Nanobody edits at the surface of a PqqD family protein

A phenylalanine sits at the centre of this site, on a strand surface it shares with leucines and an isoleucine, bordered by arginines, lysines and glutamates. The target is a PqqD family protein from a Theionarchaea archaeon, and the sequence may be just one domain of it. The binder is a nanobody of 118 residues. Nothing here is measured: every structure and every outcome is a computed prediction.

Target: MLQIPTVRNFLGGDNIIPIKDEHVLFREEEGESIIFLPEFGRLKKLNQMSTIIWNLVDGKKTDDDIVKEICNHLKDTSVAAEKVREDVHAFLGKLKEGGFISYE

Starting nanobody: QVKLEESGGGLVQAGGSLRLSCAASGRISRLIFMGWFRQTPGKERELVAAILIVGNVIHYADSVKGRFTISRDNAKSTVYLQMNSLKPEDTAVYYCAAADWDYDGYYWGPGTQVTVSS

Numbering runs sequentially along each chain and follows no antibody scheme. At the start, the nanobody's Phe33, Leu47, Ala50 and Leu52 surround that central residue, target Phe36. CDR2 also reaches target Arg27, while CDR3 runs past target Leu43 and Lys45. Each trial changes the incumbent, the best design so far, and is compared with it. Edited residues always belong to the nanobody.

The first trial is His59→Tyr, in CDR2, where the histidine rests against target Pro38. The predicted binding is essentially unchanged, and the incumbent stays. Tyrosine lies against the same proline, which suggests that either flat ring can serve here.

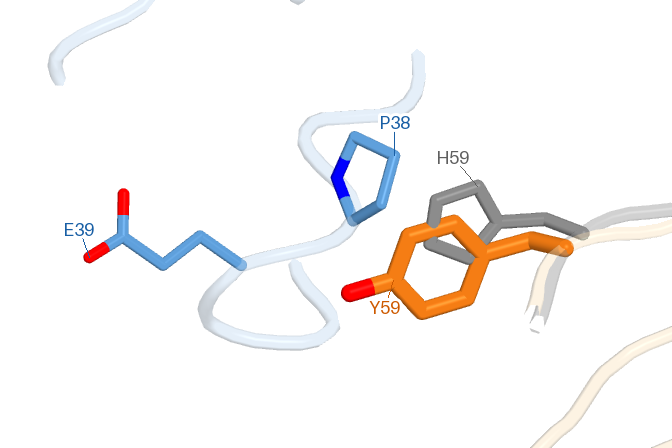
His59→Tyr beside target Pro38 and Glu39, with the old side chain in gray, the new one in orange and target residues in blue. Dashes in these pictures mark polar contacts in a single prediction; the description keeps to bonds found in a majority of the models.

Next comes Phe33→Ser/Gly55→Glu. Phe33, in CDR1, presses on target Phe36 and Leu43, while Gly55, in CDR2, only grazes target Arg27. As far as predicted binding goes, the pair is severely detrimental. The variant has no reliable placement on the target. A small polar serine would leave a gap over the hydrophobic centre, but this trial alone cannot divide the blame.

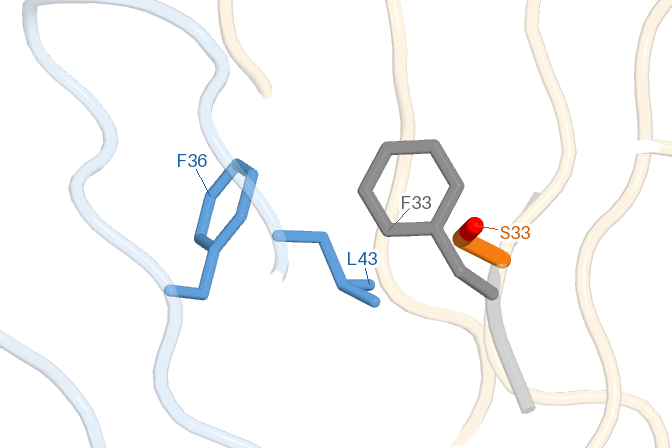
Phe33→Ser with target Phe36 and Leu43.

Tyr106→Asp alters a CDR3 residue that hydrogen-bonds to the backbone of target Gly41 and leans on target Leu43. In silico, affinity falls far below the incumbent's. No trustworthy complex emerges. Aspartate is probably too short to reach the same backbone, and it offers a charge where the leucine had a ring to lie against.

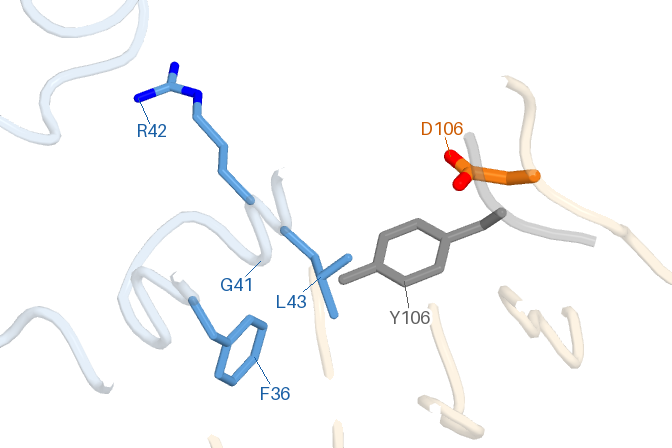
Tyr106→Asp with target Phe36, Gly41, Arg42 and Leu43.

Tyr103→Pro changes a CDR3 residue that meets target Lys45 through a backbone hydrogen bond. Once proline is in the sequence, affinity is expected to be much lower. The binding arrangement becomes uncertain. Proline lacks an amide hydrogen and restricts the backbone, so it may break that bond or bend the loop away. A residue that binds through its main chain is not necessarily free to vary.

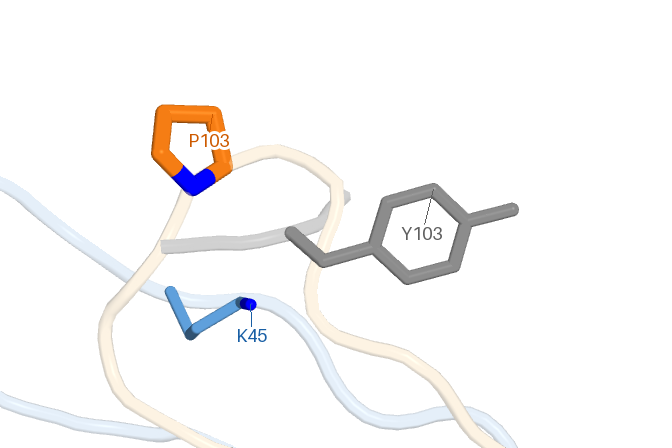
Tyr103→Pro with target Lys45.

Trp101→Ile replaces the CDR3 tryptophan that spreads across target Glu32, Ser33, Ile34 and Lys45. It seems from the prediction that this variant binds far less strongly than the incumbent. It finds no dependable position on the target. Isoleucine is hydrophobic too, but its compact, branched side chain probably cannot span the neighbouring strands as the broad indole does.

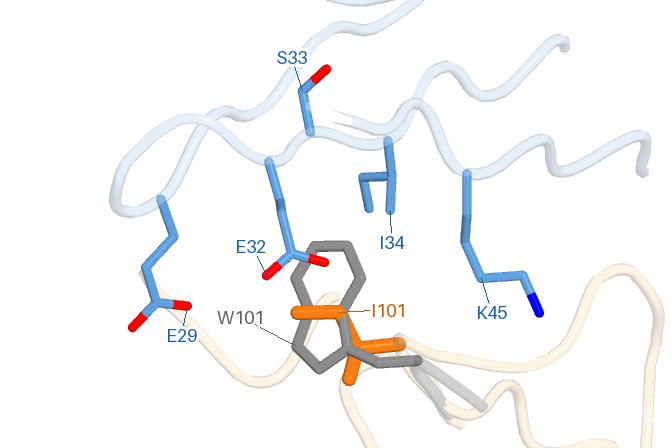
Trp101→Ile, with the variant laid onto the earlier design's pose, beside target Glu29, Glu32, Ser33, Ile34 and Lys45.

Gly55→Glu now appears alone, at the position that just brushes target Arg27. The prediction is for weakened binding. The glutamate makes no lasting contact with the target, although nanobody Trp101 picks up a hydrogen bond to target Glu29. A nearby arginine does not guarantee a salt bridge, and an unpaired charge may be a burden here. Since this loss is milder than that of Phe33→Ser/Gly55→Glu, the serine probably did harm of its own.

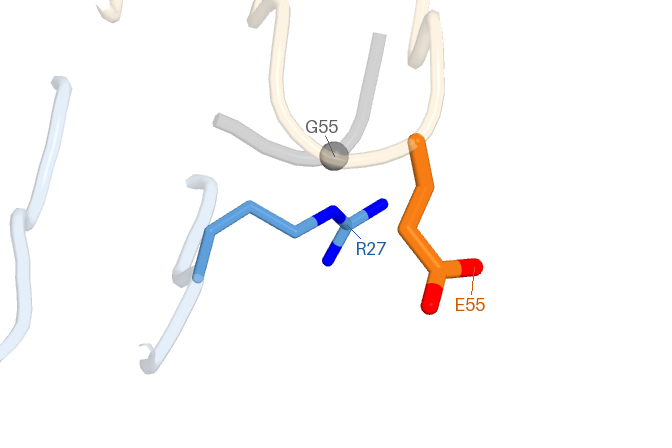
Gly55→Glu with target Arg27.

In Leu52→His/Gly105→Ala, the CDR2 leucine sits against target Leu25 and Phe36, and the CDR3 glycine hardly reaches target Lys45. For modelled binding, the combination is strongly detrimental. The complex is too uncertain to read contacts from. Histidine may be too polar for this greasy spot, or alanine may forbid a loop shape that glycine allows; the two effects cannot be separated.

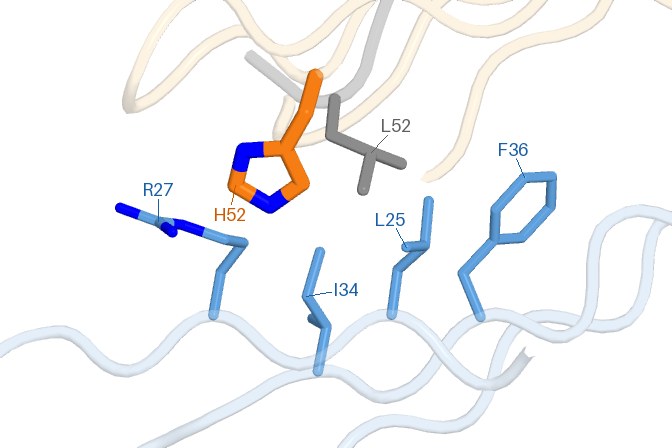
Leu52→His, with the variant laid onto the earlier design's pose, beside target Leu25, Arg27, Ile34 and Phe36.

Leu52→Ile/Asp104→Asn edits the same leucine over target Leu25 and Phe36, together with a CDR3 aspartate in marginal contact with target Lys45. The computed affinity declines relative to the incumbent. Isoleucine keeps the leucine's partners and asparagine remains at the fringe of Lys45, so the contacts do not explain the loss. Altered branching or the missing negative charge could be responsible.

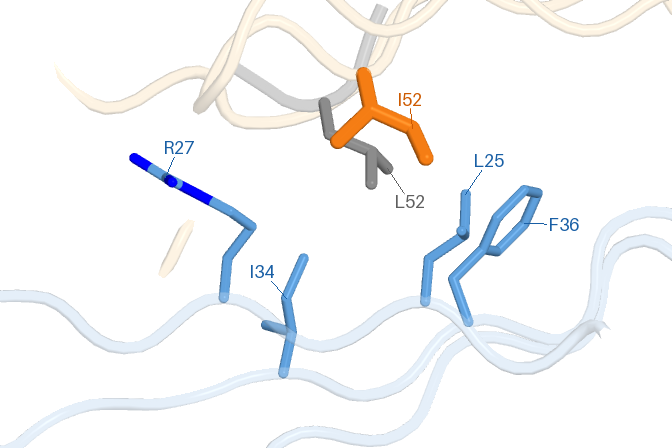
Leu52→Ile with target Leu25, Arg27, Ile34 and Phe36.

Tyr106→His returns to the tyrosine that bonds to the target's Gly41 backbone and touches its Leu43. With histidine in place, predicted affinity is far lower. No convincing bound structure results. Histidine is aromatic and can donate a hydrogen bond, but it is shorter and more polar, and may be unable to do both of the tyrosine's jobs at once.

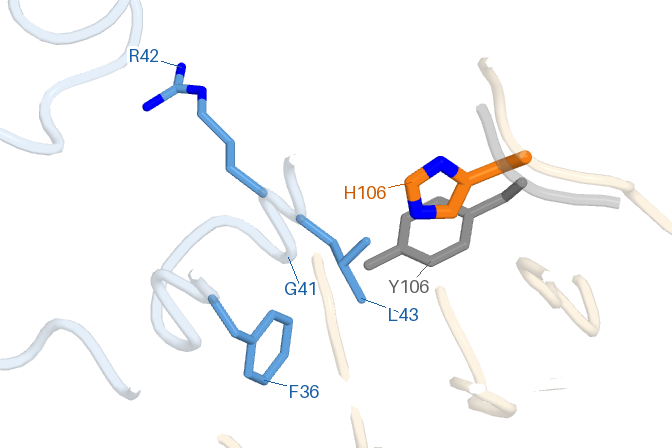
Tyr106→His with target Phe36, Gly41, Arg42 and Leu43.

Val57→His/Asp104→Leu changes a CDR2 valine lying against target Arg27 and the aspartate at the edge of target Lys45. This variant appears, in the model, to bind much less strongly than the incumbent. Its position on the target is unresolved. Histidine could crowd the arginine, and leucine removes a negative charge near the lysine. Both pairs that replace Asp104 fare poorly, though neither isolates it.

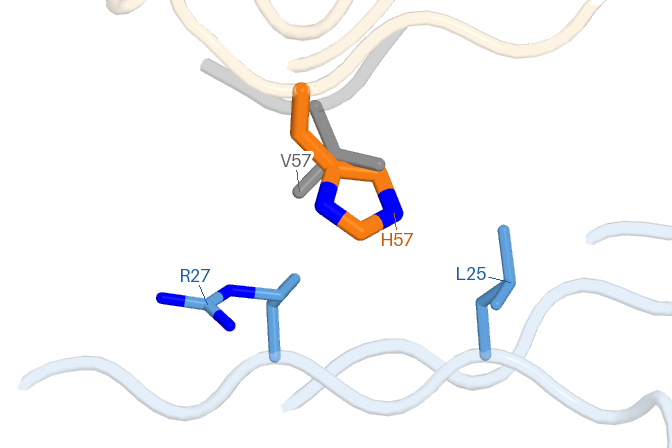
Val57→His, with the variant laid onto the earlier design's pose, beside target Leu25 and Arg27.

Gly55→Trp puts a different residue at the CDR2 glycine that skims target Arg27. The predicted binding is improved, and this variant becomes the incumbent. The tryptophan lies across target Leu25, Phe26, Arg27, Ile34 and Phe36, and hydrogen-bonds to the Phe26 backbone. The likely explanation is that glycine left a largely nonpolar surface uncovered, which an indole can fill and glutamate could not.

The surrounding interface adjusts as well. Nanobody Val54 gains a backbone hydrogen bond to target Arg27, while Trp101 gains contact with Arg27 and a backbone hydrogen bond to target Lys45. Nanobody Ile32 and Asp100 let go of Lys45, and Leu52 leaves target Leu25.

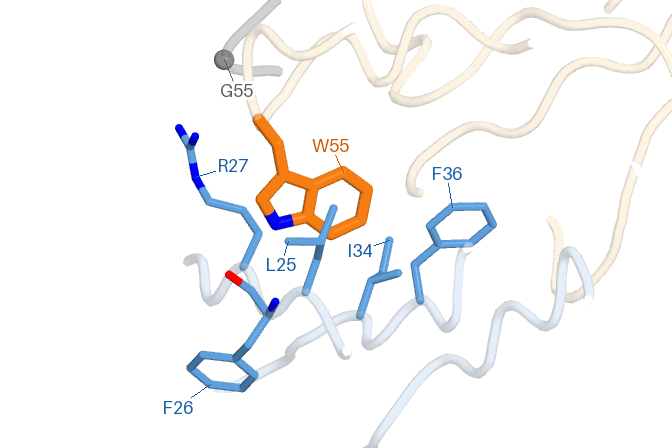
Gly55→Trp, with the old binder laid onto the new pose, beside target Leu25, Phe26, Arg27, Ile34 and Phe36.

With Trp55 carried forward, the next trial is Val54→Phe. This CDR2 valine touches target Arg27 and bonds to it through the backbone. As far as computed binding goes, the edit is neutral, and it is not kept. Phenylalanine preserves both interactions and extends to target Ile34, but nanobody Trp101 loses its contact with Arg27. The gain and the loss may roughly cancel.

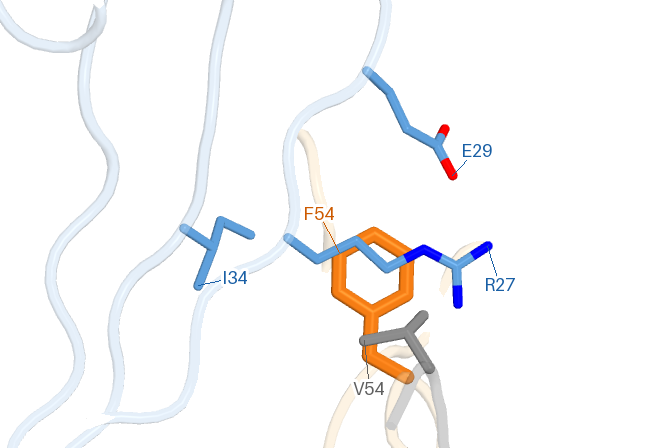
Val54→Phe with target Arg27, Glu29 and Ile34.

Leu52→Phe/Tyr106→Phe alters the leucine that now rests on target Phe36 and the tyrosine that engages target Gly41 and Leu43. In silico, affinity drops far below that of the incumbent. The variant cannot be placed with confidence. Phenylalanine at 106 lacks the hydroxyl that presumably bonds to Gly41, while a ring at 52 may crowd the space near Trp55. Either could account for the result.

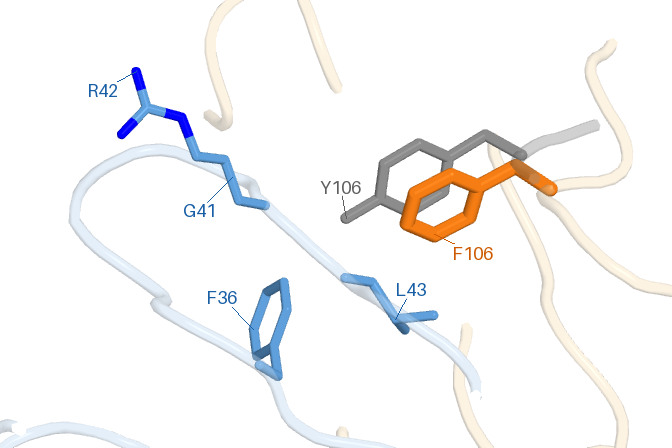
Tyr106→Phe with target Phe36, Gly41, Arg42 and Leu43.

Val54→Phe/Asp102→Gly combines the edit at the valine bonded to target Arg27 with one at a CDR3 aspartate that scarcely meets target Lys45. Once both are in the sequence, affinity is predicted to be higher, and the pair is carried into the new incumbent. Phe54 keeps the backbone bond and lies against target Arg27, Glu29 and Ile34, while Gly102 stays peripheral. Nanobody Arg30 forms a salt bridge with target Glu29, despite coming close to the like charge of Arg27. Nanobody Phe33 firms up its contact with target Leu43, and Trp101 again leaves Arg27.

Because Val54→Phe alone was neutral, the gain seems to need Asp102→Gly, either by itself or in partnership. Glycine may let CDR3 settle differently, or removing a negative charge may help near the target's glutamates.

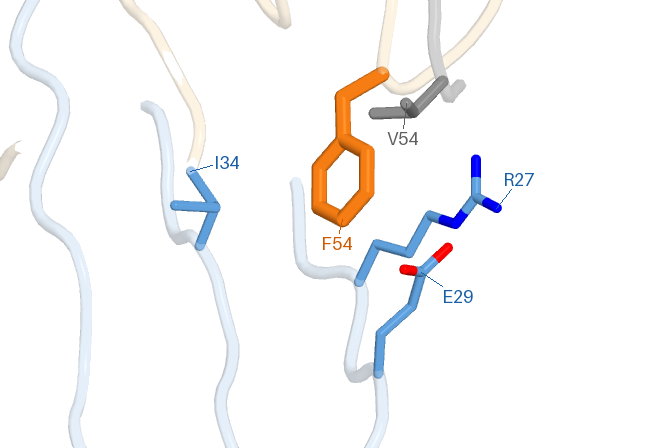
Val54→Phe with target Arg27, Glu29 and Ile34.

Arg30→Lys changes the CDR1 arginine that pairs with target Glu29 and sits near target Arg27. The model suggests that this variant binds less strongly than the incumbent. Lysine keeps the salt bridge and avoids the close approach to Arg27, yet nanobody Phe54 loses target Glu29 and Ile34, and Phe33 loses target Leu43. Arginine's longer, flat-ended side chain may help hold the neighbouring loops in position, which charge alone would not do.

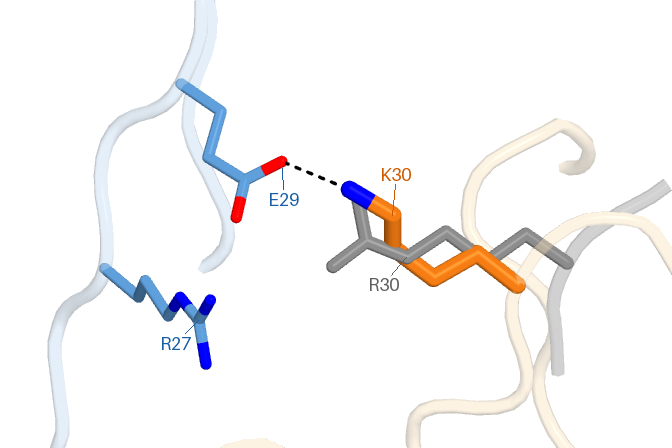
Arg30→Lys with target Arg27 and Glu29.

Ala99→Asp edits a small CDR3 residue tucked against target Leu43. The call from the prediction is greatly weakened binding. Aspartate makes a salt bridge with target Lys45, and nanobody Tyr103 regains its backbone bond to that lysine. However, the contact with Leu43 disappears, and nanobody Trp55 and His59 lose their hydrogen bonds to the backbones of target Phe26 and Pro38. Arg30 also moves off target Arg27. Accommodating a charge beside the leucine probably shifts the whole interface, at a cost that the new salt bridge cannot repay.

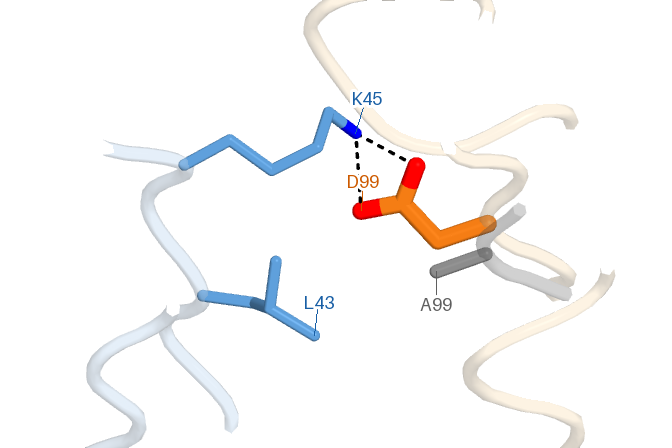
Ala99→Asp with target Leu43 and Lys45.

Tyr106→His is tried on the current incumbent, where the tyrosine bonds to the target's Gly41 backbone and lies against both Gly41 and Leu43. For predicted binding, the edit is highly detrimental. Histidine keeps the hydrogen bond but gives up the packing. Nanobody Leu52 picks up target Pro38, while Phe54 loses target Glu29, Ala99 loses target Leu43, and Asp104 loses a salt bridge with target Lys44. The hydrogen bond alone appears insufficient, and tyrosine's reach and nonpolar face probably matter too.

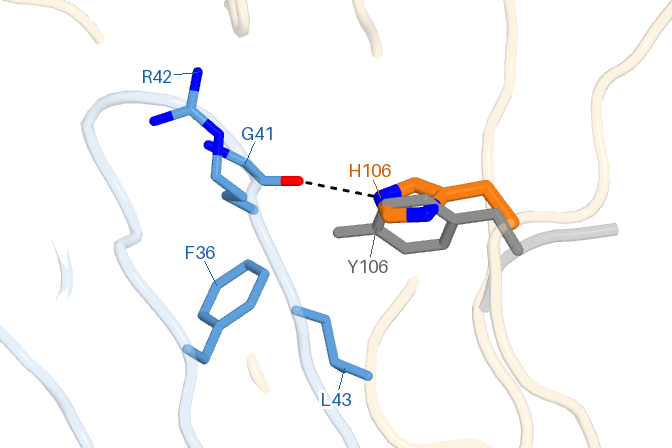
Tyr106→His with target Phe36, Gly41, Arg42 and Leu43.

The best design overall carries Val54→Phe/Gly55→Trp/Asp102→Gly. It is predicted to bind far better than the starting nanobody, with moderate confidence in the modelled interface.

Final nanobody: QVKLEESGGGLVQAGGSLRLSCAASGRISRLIFMGWFRQTPGKERELVAAILIFWNVIHYADSVKGRFTISRDNAKSTVYLQMNSLKPEDTAVYYCAAADWGYDGYYWGPGTQVTVSS

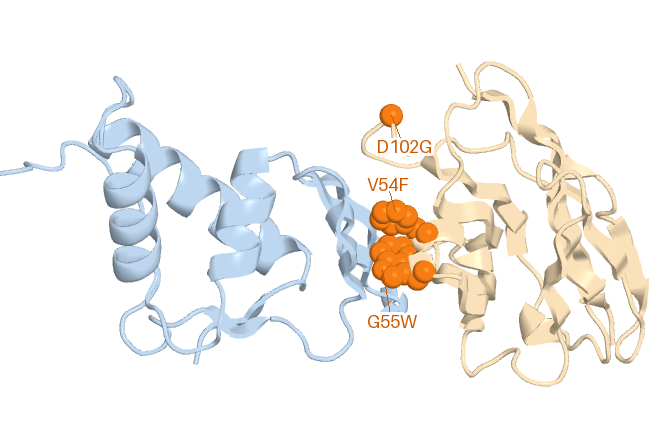
The whole final complex, with the target in pale blue, the nanobody in pale orange and the side chains that differ from the start as orange spheres.

The predictions favor broad aromatic cover of this target's strands, secured by hydrogen bonds to its backbone. On the nanobody, that means tryptophan at 55 over target Leu25, Phe26, Ile34 and Phe36, tryptophan at 101 between target Glu32 and Lys45, and tyrosine at 106 against target Gly41 and Leu43. Small, uncharged Ala99 suits Leu43. Phe33 and Leu52 are worth retaining over target Phe36, although they were only changed in pairs. Position 59 accepts histidine or tyrosine in the starting design, and phenylalanine at 54 is favored in the company of glycine at 102.

Charge is favored at the rim, with nanobody Arg30 facing target Glu29 and, less certainly, Asp104 facing target Lys44. The predictions argue against acidic residues at 55, 99 or 106, smaller side chains at 101 or 106, proline at 103, and any salt bridge that comes at the expense of the packing and backbone bonds already in place.